The binder covers a sheet of strands and its adjoining loops on a histidine kinase/HSP90-like ATPase domain-containing protein from Nonomuraea. This surface mixes hydrophobic side chains with charged ones. Every structure and outcome here reflects a computer prediction of the interface, and none was measured in a laboratory.

Target sequence: MSDQVLVELTFPGVAAWVPLARRWVADALVAAGHRDMDGARLVTSELVGNAVLHTASGRPGGLVMVRVSQVAEAVARIEVIDQGAKTSPHPRRSDDDECGGRGLWAVQQSSISWGTRNAPLRWNLVWAEVSTLELLSAGASP

Starting antibody Fv: VH: QVQLQESGPGLVKPSQTLSLTCSFSGFPSIILGYSGGWIRQPSGKGLEWLAHILFDDKKYYNPSLKSRLTISKDTSKNQVSLKITSVTAADTAVYFCARLRVEGGAFVSWGQGTLVTVSS VL: DIQMTQSTSSLSASVGDRVTITCRASQSISDDLNWYQQKPGKAVKLLIYWASTLHSGVPSRFSGSGSGTDYTLTISSLQQEDFATYFCQQSYNSSTTFGQGTKLEIK

Predicted structure:
């Protein structure tokens, strides 16, 4: 399988950029022929939001990188690279645990798979693969 | 595809400063920052990493050469540059620039290399 | 510095052979190990990153394996174009290092 990178974006780690990142990811997938971007939008918002709120990327001068790849006709991979975190990202139960874990739990529920890769003194990667297959919705749009 | 092109002097006299520039083109998307590095290879020898610079301008140098190396980038020109001071014949090599995959540290795209000869 | 050792500097093989090239790190590097191919007069090419992930466009006859300190690059059925020098590189820390290379030659 030969993954194709569709877009790779670097931007300031501030909340105002989350909606822009979401739009860029969706636009890249539309241009590549993907049909349903709802999962990609959700995952992008959660992963980028996590980087802004819970890593050094959210500090003054901090940066976030997002990479979007096509891994199959109806499967996309969203990769978010941040400047390091106090703890590794992982899903948590939906009980009172607040930091970062709640967002990644939502990613797990909305993705085919997800994972992390961390290295000492280097950027951390959080990724998710999502379906972009358009399913017929019950009740069809007006 | 990302394409890289080294530009250098070809011939440098001992004790001078060697200046190299790498130009990046063909990015698949708009990039506010990128990561790149320099690797050299003396004739008939292996690859020696020199330096790299990350998209946030954090810089890393080969410890054995650190006092002589300066890496910089100009994002507006899509360029990464390296200076090596006080060159000797031991600095004769092919110099490669490469784009760095920051999260994994792999050099994913390399230039063709430029030969630099240090000779009187 | 983390030292990377490719104990074999030169290896002879024939087209169709299965070839294994080894690389050892002086400490555990948590699969932050990359493989490169270099042919004379050509740009260096990334083959494998993260020990076992095939880079885009690389033929499937190439594979990587290993963990901890010991890593291997395997070519399952050697082709004429695969005669080259192969380098490993650790990217575990910010002071990355290459192995000295293994030249694969026609037998």
């Amino acid at each position: 399988m030969s993954d194709q990178v569709l877009v790779e974006l670097t931007f300031p780690g501030v909340a105002a950029w989350v909606p822009l990142a979401r739009r860029w990811v969706a636009d890249a997938l539309v241009a590549a022929g993907h049909r349903d971007m709802d999962g990609a939008r959700l995952v992008t918002s959660e992963l980028v939001g996590n980087a802004v709120l819970h890593t050094a990327s959210g500090r003054p001068g901090g940066l976030v990188m997002v990479r979007v790849s096509q891994v199959a006709e109806a499967v996309a991979r969203i990769e978010v690279i941040d400047q390091g975190a106090k703890t590794s990202p992982h899903p948590r139960r939906s009980d009172d645990d607040e930091c970062g874990g709640r967002g990644l739990w939502a990613v797990q529920q909305s993705s085919i798979s997800w994972g992390t890769r961390n290295a000492p003194l280097r950027w951390n990667l959080v990724w998710a693969e999502v379906s972009t297959l358009e399913l017929l919705s019950a009740g069809a749009s007006p | 595809q990302v394409q890289l092109q080294e530009s250098g002097p070809g011939l440098v006299k001992p004790s001078q400063t060697l200046s190299l520039t790498c130009s990046f083109s063909g990015f698949p998307s708009i990039i506010l920052g990128y990561s790149g590095g320099w690797i050299r290879q003396p004739s008939g020898k292996g690859l020696e990493w020199l330096a790299h610079i990350l998209f946030d301008d954090k810089k890393y140098y080969n410890p054995s050469l650190k006092s002589r190396l300066t890496i910089s980038k100009d994002t507006s020109k899509n360029q990464v540059s390296l200076k090596i001071t006080s060159v000797t014949a031991a600095d004769t090599a092919v110099y490669f620039c490469a784009r760095l995959r920051v999260e994994g540290g792999a050099f994913v795209s390399w230039g063709q290399g430029t030969l630099v000869t240090v000779s009187s | 510095d983390i030292q990377m050792t490719q104990s074999t500097s030169s290896l002879s093989a024939s087209v169709g052979d299965r070839v294994t090239i080894t690389c050892r790190a002086s400490q555990s590097i948590s699969d932050d190990l990359n493989w490169y191919q270099q042919k004379p007069g050509k740009a260096v090419k990334l083959l494998i990153y993260w020990a076992s992930t095939l880079h885009s466009g690389v033929p499937s006859r190439f594979s990587g394996s290993g963990s901890g300190t010991d890593y291997t690059l395997t070519i399952s059925s050697l082709q004429q174009e695969d005669f080259a020098t192969y380098f490993c590189q650790q990217s575990y820390n910010s002071s990355t290092t290459f192995g000295q290379g293994t030249k694969l030659e026609i037998k």

Binder residues carry H: for the heavy chain or L: for the light chain, and target residues have no prefix. Numbering runs sequentially along each chain, without an antibody scheme. Each design is made from, and compared with, the best one so far, called the parent.

Does L:S56H weaken or strengthen the binder's grip on the target?

Result: Neither, the predicted grip is essentially unchanged. In CDR-L2, serine only grazes S2 and D3. Histidine rests against D3 and Q4 and hydrogen-bonds to their backbones, while H:I30 gains contact with W24. The extra contacts bring no clear benefit, perhaps because the target's chain end is flexible. The parent stays.

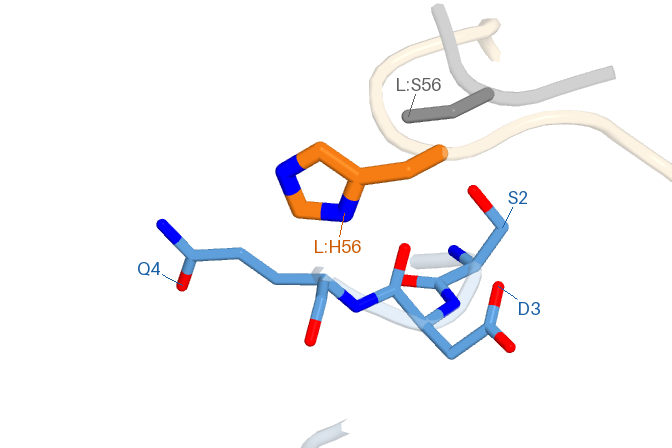
L:S56H beside S2, D3 and Q4, with the old side chain gray, the new one orange and target residues blue. In every panel, a dashed line is a polar contact in that particular model; some don't hold up in repeat predictions, and the text doesn't count them.

Could L:S91Y weaken the interaction?

Result: Unlikely; it is predicted to stay similar. This CDR-L3 serine brushes R122, and tyrosine finds no lasting contact with the target. The ring appears tolerated but idle, and it is not kept.

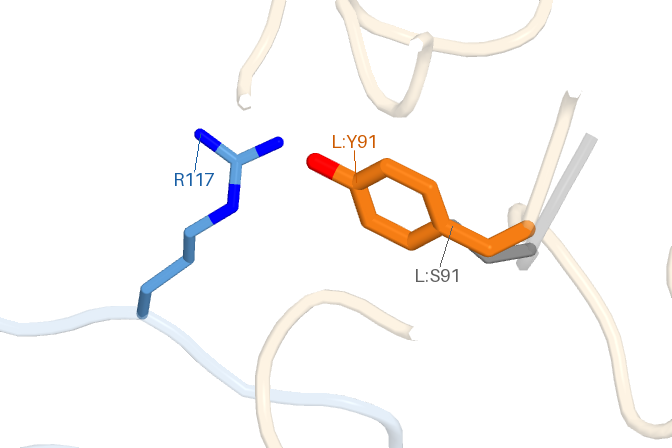
L:S91Y, shown with the target's R117.

Would H:D56L be a step backward?

Result: Yes, predicted binding worsens greatly. The CDR-H2 aspartate hydrogen-bonds to Q83 and lies against W123. With leucine, the binder cannot be placed reliably. Leucine is similar in shape but its side chain cannot hydrogen-bond, which suggests that the polar link matters. Aspartate stays.

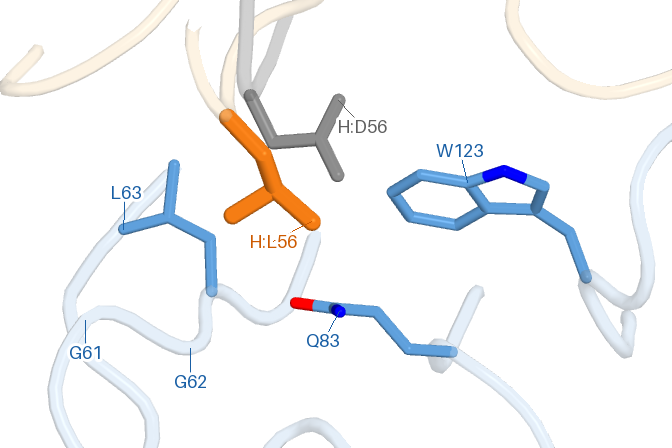
H:D56L among the target's L63, Q83 and W123.

Is the H:G33I design expected to keep, gain or lose binding?

Result: It is expected to lose a great deal. Glycine in CDR-H1 lightly touches T10, whereas the isoleucine design has no dependable docking position. There may be no room for a branched side chain, or the loop may need glycine's backbone freedom. The mutation is dropped.

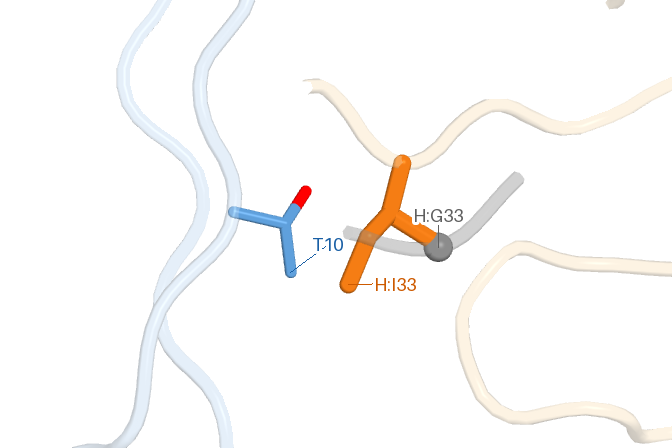
H:G33I next to the target's T10.

Would you label H:L54Y a gain, a loss or neutral for binding?

Result: A predicted loss. Leucine in CDR-H2 sits against W123, and with tyrosine the arrangement of the complex becomes uncertain. Aromatic rings can pair well with tryptophan, but this one may be too large for the space. Leucine remains.

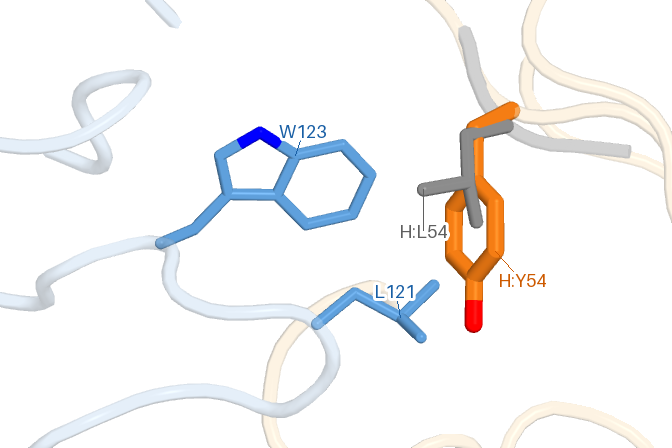
H:L54Y near the target's L121 and W123.

Can the H:P28M design out-bind the parent?

Result: No, the prediction is a tie. Proline in CDR-H1 skims L6, and methionine skims E8 instead. Trading one faint contact for another seems to matter little, so proline stays.

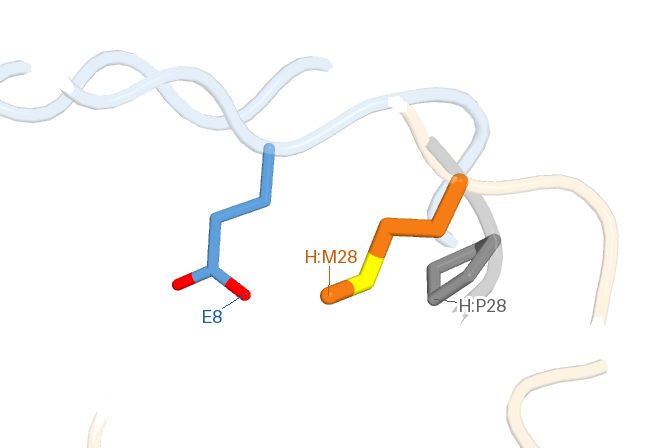
H:P28M beside the target's E8.

Does H:G104S loosen or tighten the hold on the target?

Result: It is predicted to tighten it. Neither residue at this CDR-H3 position makes a steady target contact, and H:R101 loses its salt bridge with E79, so the contacts do not explain the gain. Serine might restrict the loop to a useful shape. This design becomes the parent.

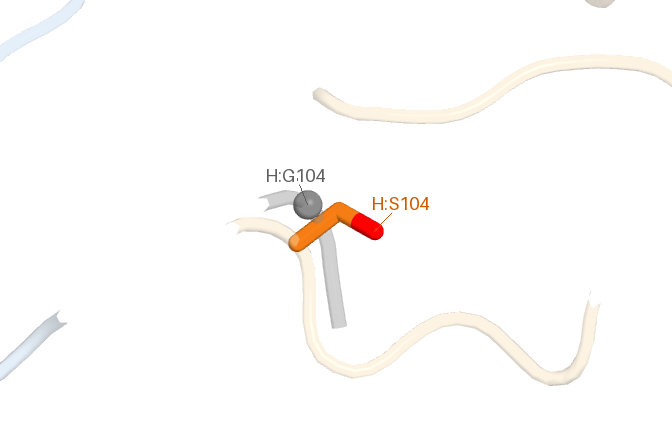
H:G104S, with no target residue close enough to draw.

Could H:I30F weaken the interaction?

Result: Unlikely; modelled binding stays about the same. In the parent, this CDR-H1 isoleucine makes only glancing contact with E8 and L9. Phenylalanine settles against L9, a reasonable hydrophobic match that brings no clear advantage. Isoleucine is retained.

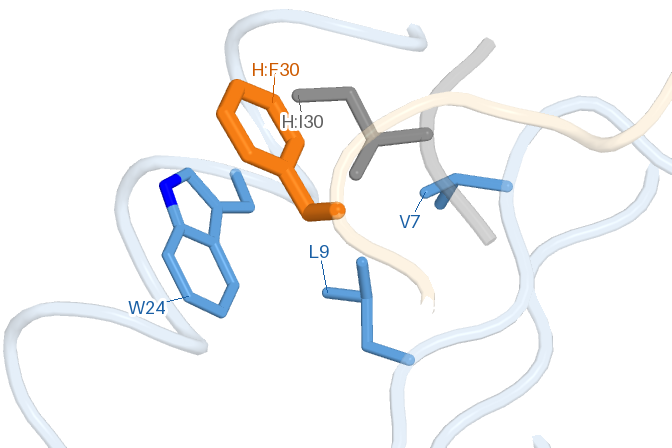
H:I30F with the target's V7, L9 and W24.

Would H:E103Q set this binder back?

Result: Yes, predicted binding falls sharply. The CDR-H3 glutamate forms a salt bridge with R67 and leans on I81. Glutamine leaves the binder without a trustworthy placement. Because it keeps nearly the same size and shape, the missing negative charge is the likely cause. Glutamate stays.

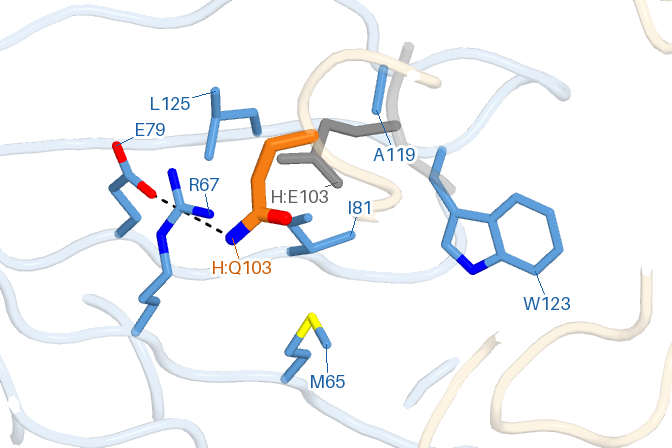
H:E103Q amid the target's R67, E79, I81 and L125.

Should we expect H:S29F to keep, gain or lose binding?

Result: A large loss is expected. The small CDR-H1 serine fits against V7, and no convincing complex emerges with phenylalanine. The loop probably runs too close to the target's strand to admit a ring here. The parent is unchanged.

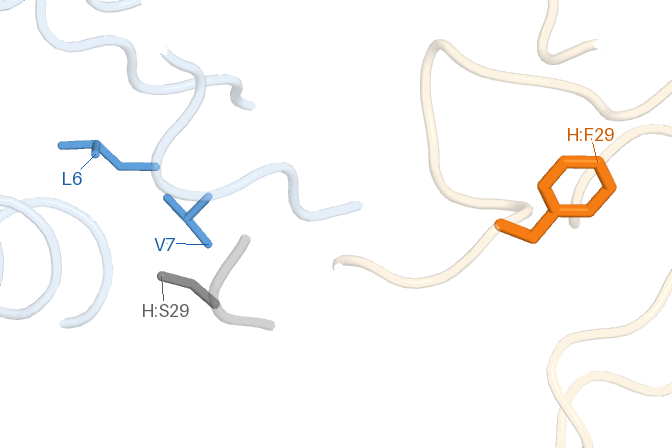
H:S29F, laid onto the parent's pose, beside the target's L6 and V7.

Is H:F55M best labelled a gain, a loss or neutral?

Result: A gain in predicted binding. At this CDR-H2 position, phenylalanine and methionine both contact T10, L63, M65 and W123. With the partners unchanged, the difference may lie in fit, since flexible methionine can adapt to a largely hydrophobic patch more readily than a rigid ring. The mutation is carried forward.

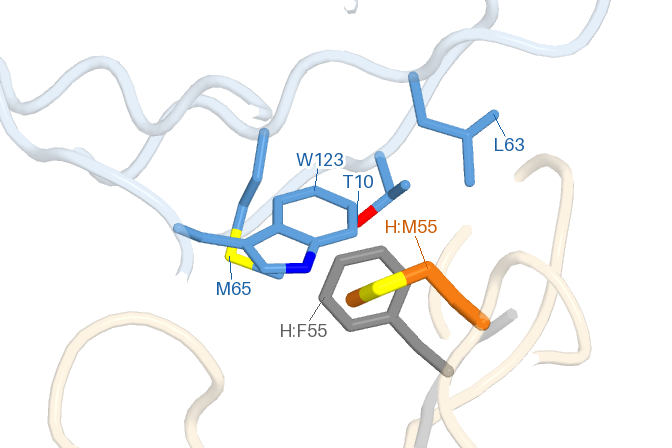
H:F55M against the target's T10, L63, M65 and W123.

Can a design combining H:R101S, H:V102Y and L:N93M out-bind the parent?

Result: No, it is predicted to fall far short. In the parent's CDR-H3, H:R101 lies against R67 despite their like charges, and H:V102 rests on W123. In CDR-L3, L:N93 just reaches L121. The new design has no reliable docking position. Lost arginine contacts or crowding at W123 could be responsible, but the effects cannot be separated. All three mutations are dropped.

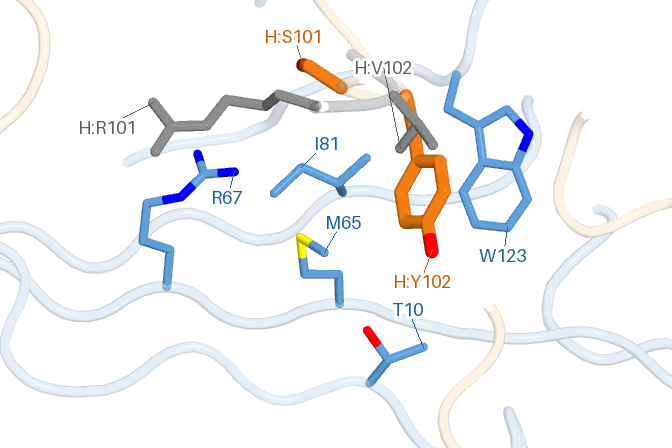
H:R101S and H:V102Y near the target's M65, R67, I81 and W123.

Do H:I31G, H:L32G and L:N93S together weaken or strengthen the grip?

Result: They strengthen the predicted grip. In CDR-H1, H:I31 had contacted W17 and H:L32 had contacted L63. Now H:G31 only brushes T10, while H:G32 and L:S93 have no steady target partner, and H:M55 loses L63. In exchange, H:P28 meets L6 and forms a backbone-to-backbone hydrogen bond with E8, and H:I30 meets V7. The glycines may let the loop lie closer along the strand, although no single mutation can take the credit. All three pass into the new parent.

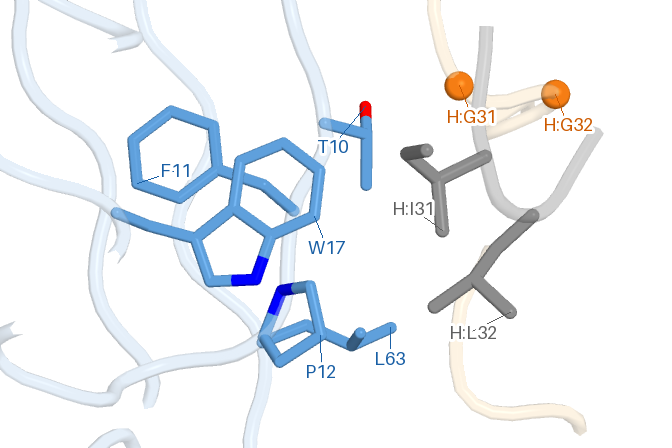
H:I31G and H:L32G with the target's T10, F11, P12, W17 and L63.

Could H:K58E, L:S30G and L:D32Y together weaken the interaction?

Result: Yes, they are predicted to weaken it. In CDR-L1, L:D32 forms salt bridges with R117 and R122. Tyrosine instead hydrogen-bonds to the N118 backbone and touches A119 and P120. The backbone hydrogen bond between L:S30 and R117 disappears, while heavy position 58 has no steady target contact either way. Elsewhere, L:D31 picks up R117 and L:Y92 reaches P120, but H:E103 loses I81 and L:S91 loses its bond to R122. The new contacts apparently fail to repay those lost, and the parent stays.

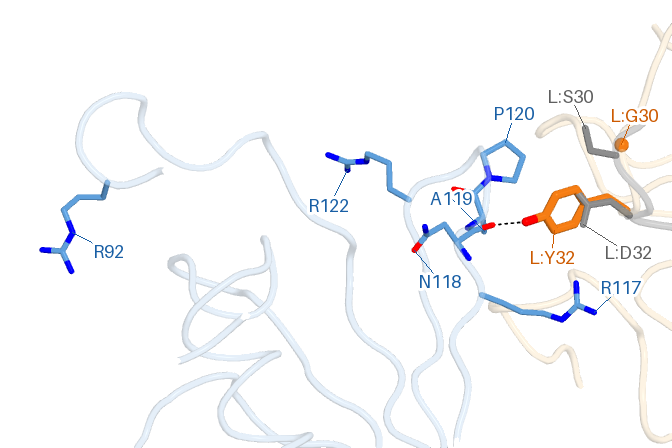
L:S30G and L:D32Y near the target's R117, N118, A119, P120 and R122.

Would combining H:G31F, L:D32Y and L:S91A be a step backward?

Result: Yes, modelled binding worsens. Tyrosine again gives up both salt bridges, this time resting on A119 and R122. L:A91 preserves the backbone hydrogen bond to R122, and H:F31 finds no steady partner. H:M55 gains T10 and L63, but H:P28 and H:I30 lose V7, and the H:P28 backbone bond to E8 breaks. Both designs containing L:D32Y fare worse, which points toward the lost charge without isolating it. None of these mutations is kept.

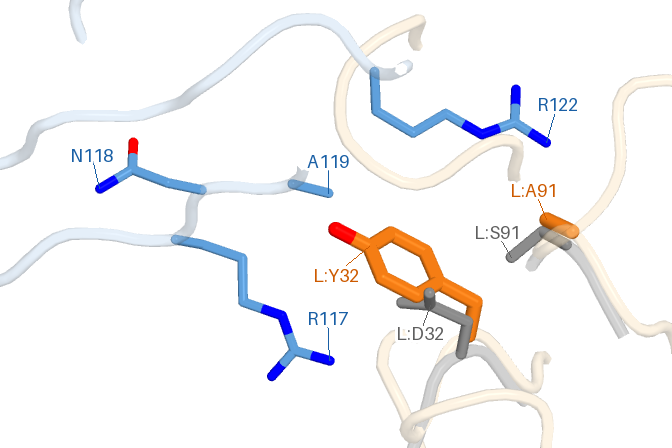
L:D32Y and L:S91A beside the target's R117, N118, A119 and R122.

Can the H:R101E design out-bind the parent?

Result: No, its predicted binding falls short. Arginine sits against the similarly charged R67, and glutamate turns that pairing into a salt bridge, so the contacts alone do not explain the loss. Possibly another negative charge is unwelcome in a region that already holds E8, E79 and H:E103. Arginine stays.

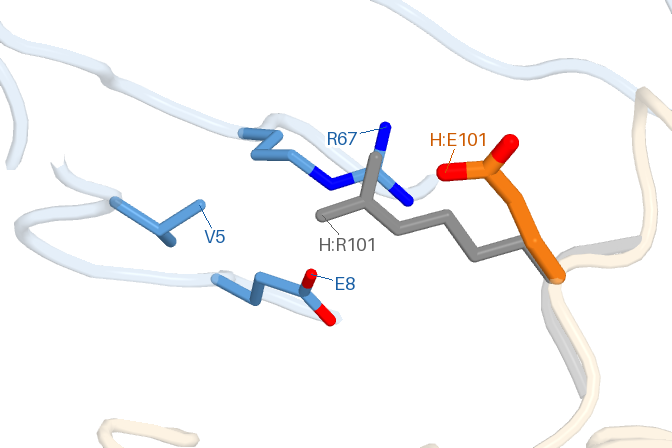
H:R101E with the target's V5, E8 and R67.

The best design overall carries H:I31G, H:L32G, H:F55M, H:G104S and L:N93S. It is predicted to bind far better than the start, and its interface is modelled with confidence.

Final sequence: VH: QVQLQESGPGLVKPSQTLSLTCSFSGFPSIGGGYSGGWIRQPSGKGLEWLAHILMDDKKYYNPSLKSRLTISKDTSKNQVSLKITSVTAADTAVYFCARLRVESGAFVSWGQGTLVTVSS VL: DIQMTQSTSSLSASVGDRVTITCRASQSISDDLNWYQQKPGKAVKLLIYWASTLHSGVPSRFSGSGSGTDYTLTISSLQQEDFATYFCQQSYSSSTTFGQGTKLEIK

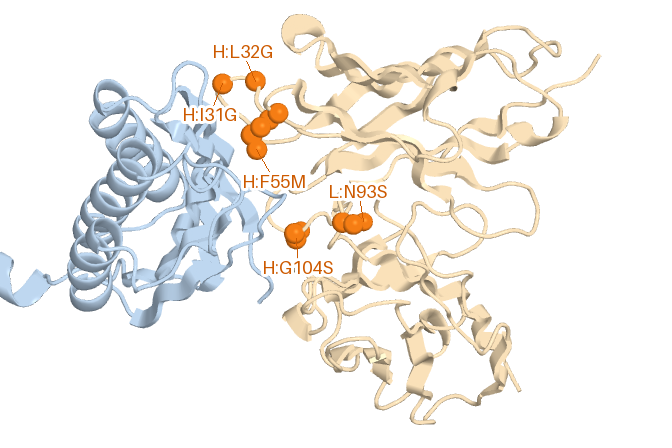
The whole final complex, with the target pale blue, the binder pale orange and side chains that differ from the start as orange spheres.

Against this target, the predictions favor a CDR-H1 that follows the strand from L6 to T10. H:P28 and H:I30 supply backbone hydrogen bonds and hydrophobic contact, with small residues at heavy positions 29 and 31 to 33. Around M65 and W123, they favor moderately sized hydrophobic side chains at H:L54, H:M55 and H:V102, with H:D56 hydrogen-bonding to Q83. Serine is preferred to glycine at heavy position 104, even without a steady target contact.

The favored charge pairs are H:R99 with E8, H:E103 with R67, and L:D32 with R117 and R122, while the ring of L:W50 covers R117 and L125. The predictions argue against bulk at heavy positions 29 and 33, tyrosine at H:L54, removing the acid at H:D56 or H:E103 (and probably L:D32), and reversing the charge at H:R101. Preserving these pairings and a close fit appears to count for more than adding contacts.